Fitting a nanobody to a cyanobacterial signal peptidase

The nanobody covers a patch of a Cyanophyceae signal peptidase where helices meet a short, largely hydrophobic strand with an acidic residue near each end. All structures and binding outcomes here are computed, not measured.

Target sequence: MVVPFDTRLLDEVLVEQQENREQERQQVLQQVLAWLEQSGSHYGIDSAYIFGSVLRPGRFHDGSDVDLGVETMHSVKQIEAIAALSMALLREVDIVDLRYCHFAHRVREAGLLWMRDS

Starting nanobody: EVQLLESGGGLVQPGGSLRLSCAASGRTLGIYALGWFRQAPGKGREFVATIDWYLGSTYYGDSVKGRFTISRDNSKNTAYLQMNSLRAEDTAVYYCAALVRYTRRVGDESKYAYWGQGTQVTVSS

Folding the sequences together gives this model.
């Protein structure tokens, strides 16, 4: 009689890792939304889409970038905005100006829209 | 280009339960949240509940908190409203509605871009 290998401990570790990544994904998404609210006006951002893996449970991990598509921004401050958000998140950030972006349609279709309330 | 279809309404006695469903179709990738509003005869629309798609947060109107539970099935683009301990004052047409942008004001009906046609819930002895 062969006793099967018990994978319950490994399964528990893998489940905990997935739960931690999901909690981090949600935290990062909240941080991006808060940054847009608190700091976006400094960069001229009044409307933006968050897109990519941060929106997708199970797709977001420690090395994942955060992607932001802006409808408006002060172009001279784009590099500063990328650096500020990257520093706030401790992650690589990409900010694309949707006015000049070839794939803007895809970002607008699938992204999470944030707009400044006034 | 988002269509919302409610189901599950009907007649129920006080203290009873009903479960409403709202199925979203069309360009559903941009949906931030699905929620429910209700309108009793002669009254304005009242916020009932909303669940967001990305953070999993749930929000409830004061009059239904503790009695109603909103949930979702990601694989079916469907939100559910479990209504327990129903009262006569819960009688209304219940409308599903969709947010297609982030907002902190999920109880503000003006923020919802798409609306279903409504399903009648009647609580009567």

Numbering runs sequentially along each chain, without an antibody scheme. The binder's CDR1 lies against target E109, A110 and L112, its CDR2 mainly against the helix around target Q26, and its CDR3 along target L113 to D117. Each candidate is built on and compared with the parent sequence, the best design so far.

What does R27T+Y32L+R101K do to complex formation?

Result: Complex formation is predicted to be strongly disfavoured. In the parent sequence, R27 rests on target E109 and Y32 on target L112, while R101 lies across target L113 and M115 and pairs with D117. The candidate cannot be placed reliably, and no single swap can be blamed.

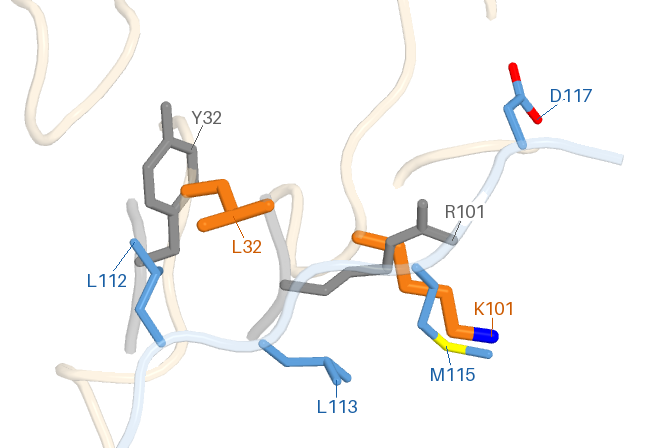
R101K and Y32L beside target L112, L113, M115 and D117, with old side chains gray, new ones orange and target residues blue. Throughout, dashed lines are the polar contacts of just the one model drawn; the discussion ignores those that don't recur across predictions.

After Y102Q+K111P, does the binder attach better?

Result: No, it is predicted to attach far less well. Binder Y102 sits against target L33 and W114 and shares a backbone hydrogen bond with L113, while binder K111 pairs with target D117. The swaps remove a ring and a charge, and either loss could explain why no dependable binding arrangement emerges.

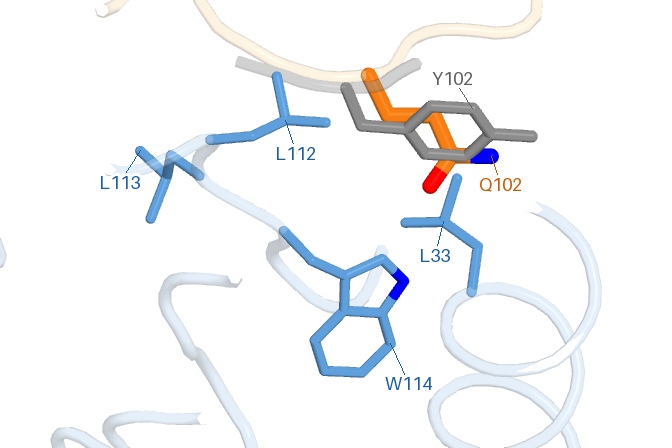
Y102Q beside target L33, L112, L113 and W114.

Should I31L be considered a gain-of-binding variant?

Result: Yes, it gains predicted binding and becomes the parent sequence. Neither side chain at this CDR1 position holds a lasting contact with the target. A salt bridge appears between binder R104 and target E37, so the benefit may be indirect.

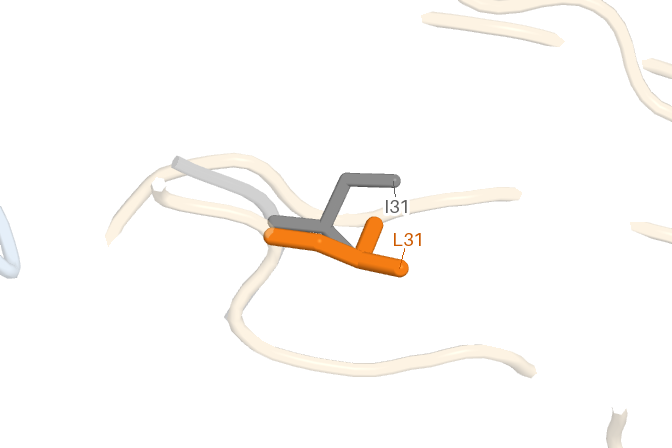
I31L, with no target residue near enough to draw.

If L29K+Y32W+V100E were made, would binding suffer?

Result: Yes, modelled binding suffers. Binder L29 leans on target E109 and A110, which lysine only grazes, and binder Y54 loses its contact with target L29. W32 still covers target L112, and E100 only brushes target L113, as valine does. Weaker nonpolar packing is a plausible cause.

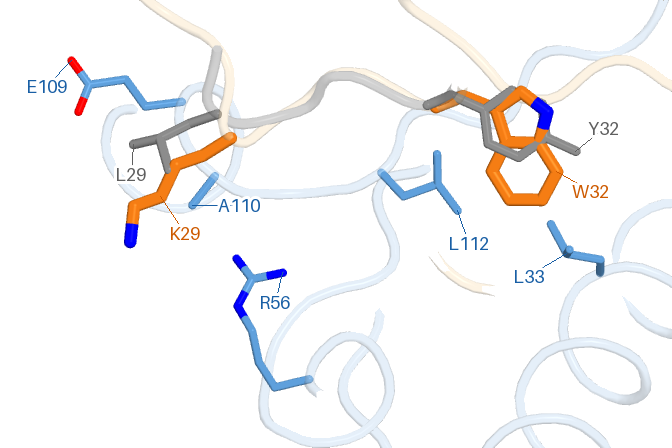
L29K and Y32W near target E109, A110 and L112.

Does Y54R+L55D+Y102F help or harm binding?

Result: It greatly harms predicted binding. In CDR2, Y54 nestles against target L29, L55 and L112, and binder L55 against target Q26, L29 and Q30. Charged replacements probably suit this leucine-rich surface poorly, but the candidate has no trustworthy placement and Y102F accompanies them.

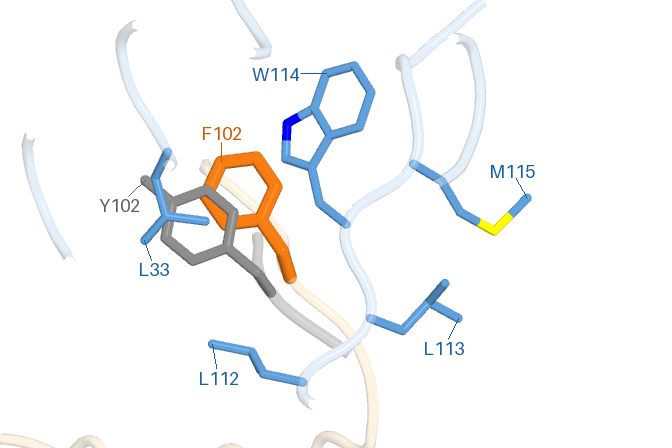
Y102F, laid onto the earlier design's pose, near target L33, L113 and W114.

Briefly: Y32W+W53G+G107A and binding?

Result: Predicted binding improves, and all three swaps carry forward. W32 takes over tyrosine's contact with target L112, while binder positions 53 and 107 have no steady contact before or after. The larger ring may cover the leucine better, though the contacts do not show which swap matters.

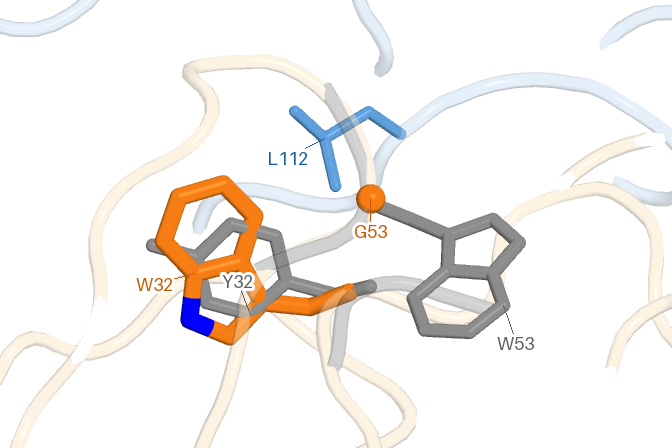
Y32W and W53G with target L112.

How does V100M+R101V affect complex formation?

Result: It is predicted to leave complex formation about the same, so the parent sequence stays. Binder position 100 still only skims target L113. V101 gives up the salt bridge to target D117 but keeps L113 and M115 and adds W114, suggesting that nonpolar contact suffices here.

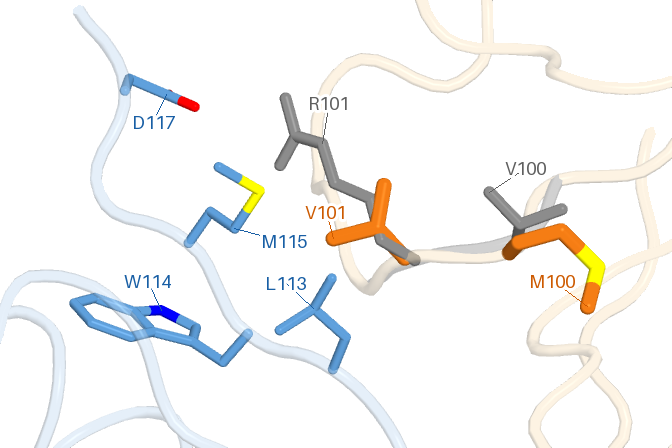
R101V and V100M beside target L113, W114, M115 and D117.

Does the binder attach better with G30L+R101V+Y102E?

Result: No, it is expected to attach far less well, and its placement becomes uncertain. R101V is tolerated in the previous candidate, which points to the other swaps. Y102E would put a charge against target L33 and W114, and G30L adds bulk where glycine lightly touches target A110, G111 and L112.

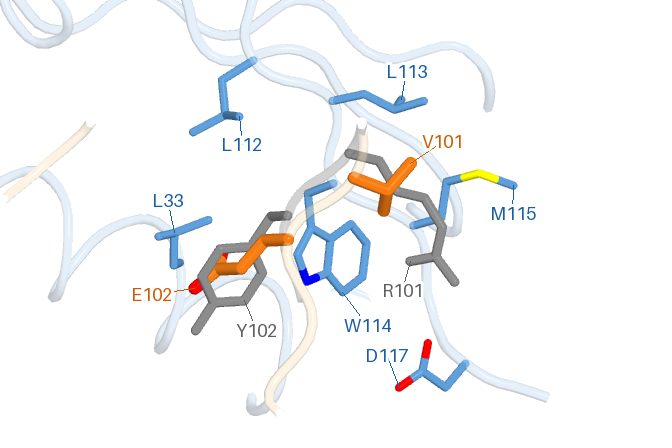
Y102E and R101V, laid onto the earlier design's pose, near target L33, W114, M115 and D117.

Is Y102F alone a gain-of-binding variant?

Result: No, it is predicted to be neutral and is not kept. Phenylalanine preserves the packing against target L33 and W114 and the backbone bond to L113. The hydroxyl appears dispensable, so the earlier loss with Y54R+L55D+Y102F probably arises in CDR2.

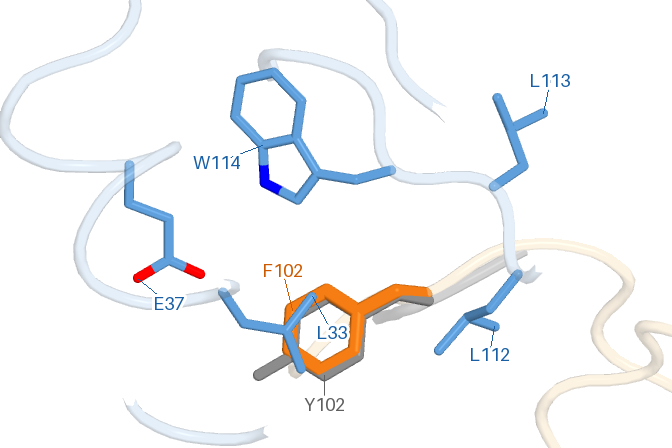
Y102F beside target L33, E37, L113 and W114.

If R27L were made, would binding suffer?

Result: Yes, predicted binding suffers badly. Binder R27 makes only glancing contact with target E109 in this parent sequence, and leucine holds no contact. So light a touch hardly explains the size of the loss, although attraction between opposite charges can act beyond direct contact.

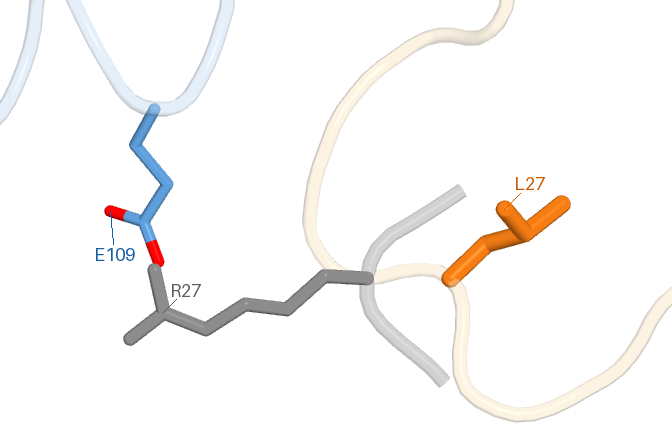
R27L beside target E109.

Plainly, does L29G+R104T help or harm?

Result: It helps predicted binding, and this candidate becomes the parent sequence. Binder L29 rests on target A110, whereas glycine only grazes E109 and A110. Binder R104 has no stable target contact at this stage, nor does threonine. The contacts do not explain the gain.

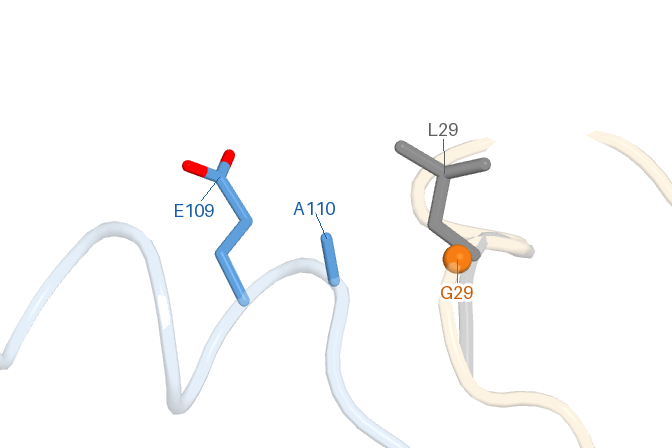
L29G beside target E109 and A110.

In short: L55F+R101K+Y102K and binding?

Result: Modelled binding is severely impaired, with no convincing placement. All three positions touch the target in the parent sequence: L55 on the helix, R101 on the strand and Y102 on both. Lysine in place of the ring against target L33 and W114 is a likely cause, though it is not tested alone.

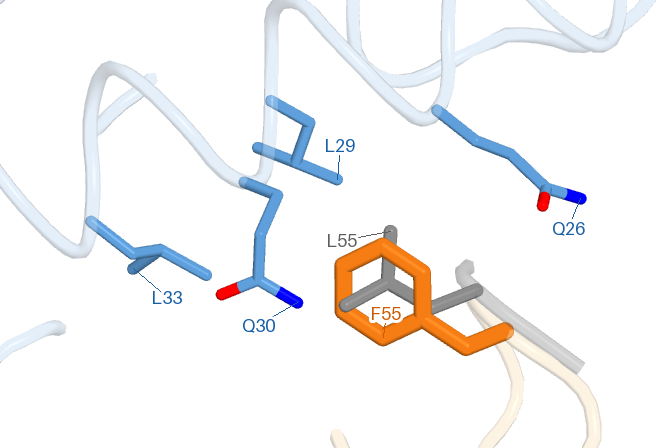
L55F beside target Q26, L29, Q30 and L33.

What does R101M do to complex formation?

Result: Complex formation is predicted to be essentially unaffected, and the parent sequence keeps arginine. Methionine lies against target L113 and M115 just as arginine does, without the salt bridge to D117. That charge pair therefore seems to add little.

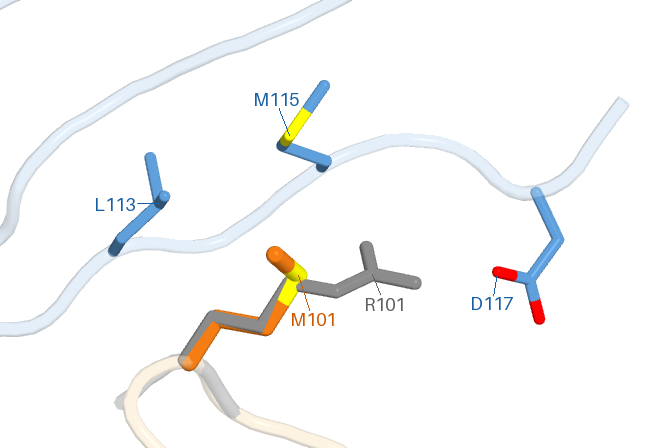
R101M beside target L113, M115 and D117.

After G29Y+R101K, does the binder attach better?

Result: No, it is predicted to attach less well. Y29 restores packing against target A110, while K101 keeps target L113 and M115 but loses D117. Since methionine sheds the same bridge harmlessly, bulk at binder position 29 or something particular to lysine is the likelier cost.

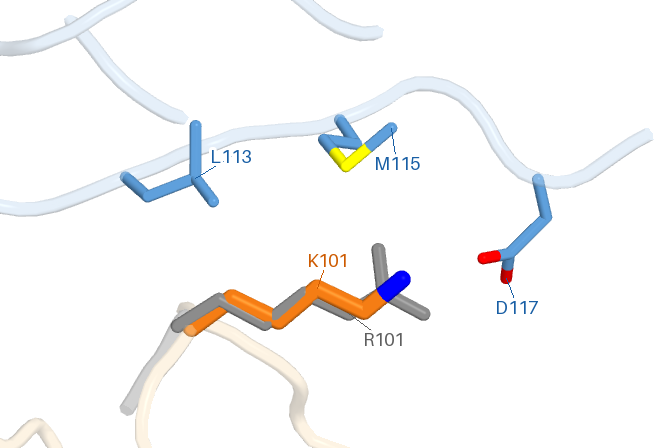
R101K beside target L113, M115 and D117.

Does G30A+L55F count as a gain-of-binding variant?

Result: No, it loses predicted binding. F55 keeps target Q26, L29 and Q30 and reaches L33, and binder Y54 gains a backbone hydrogen bond to target Q26. A30 brushes target E109 and G111 instead of A110, G111 and L112. The added contacts leave the loss unexplained, though either larger side chain might strain the fit.

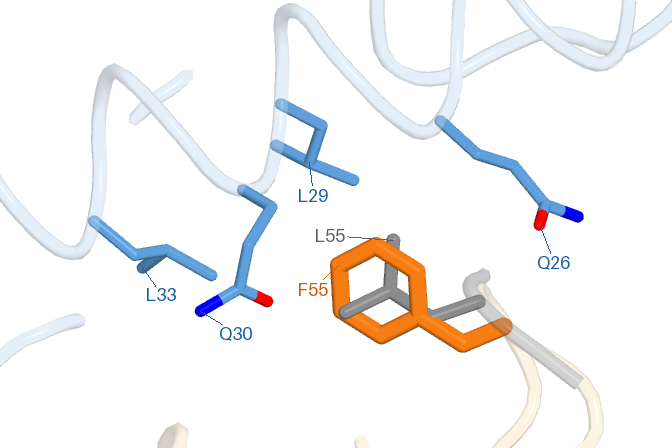
L55F beside target Q26, L29, Q30 and L33.

Would binding suffer with Y102Q+R105N?

Result: Yes, computed binding suffers heavily. Q102 only skims target L113 and W114, losing tyrosine's packing on L33 and W114 and its backbone bond to L113. N105 drops the salt bridge that binder R105 now makes with target D117. Both losses may contribute.

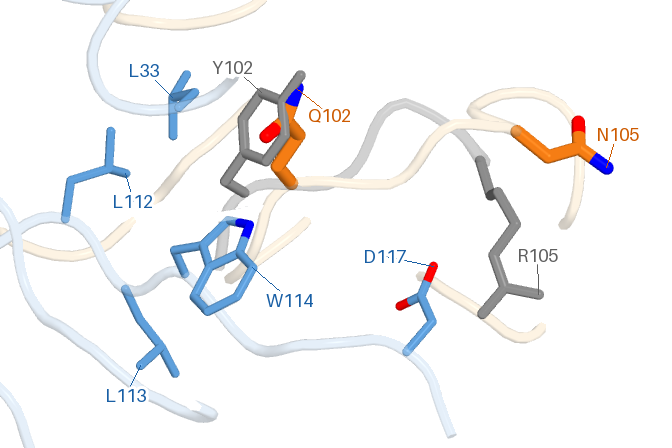
Y102Q and R105N near target L33, L113, W114 and D117.

The best design overall carries L29G+I31L+Y32W+W53G+R104T+G107A. It is predicted to bind far better than the starting nanobody, with a confidently modelled interface.

Final sequence: EVQLLESGGGLVQPGGSLRLSCAASGRTGGLWALGWFRQAPGKGREFVATIDGYLGSTYYGDSVKGRFTISRDNSKNTAYLQMNSLRAEDTAVYYCAALVRYTTRVADESKYAYWGQGTQVTVSS

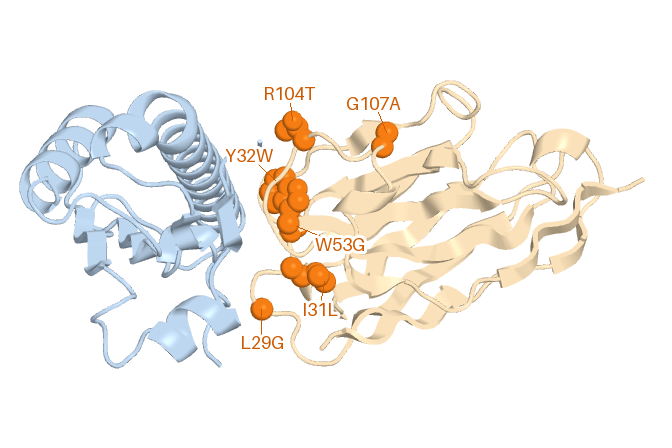
The whole final complex, target pale blue and binder pale orange, with side chains that differ from the start as orange spheres.

What does this target want from a binder? The predictions favour an aromatic ring at binder position 102, tyrosine or phenylalanine, against target L33 and W114, with its backbone bonded to L113. They favour keeping binder Y54 and L55 on the leucine-rich helical surface, and the best design covers target L112 with W32. Binder position 101 seems to need only a side chain that packs on target L113 and M115, with arginine, methionine and valine all serving.

At the acidic edges, the predictions favour binder R27 facing target E109 and, less certainly, R105 facing target D117. They argue against charged or amide side chains at binder position 102, charges at 54 and 55, and extra bulk at 29, 30 or 55, although each of these warnings rests on swaps made in combination.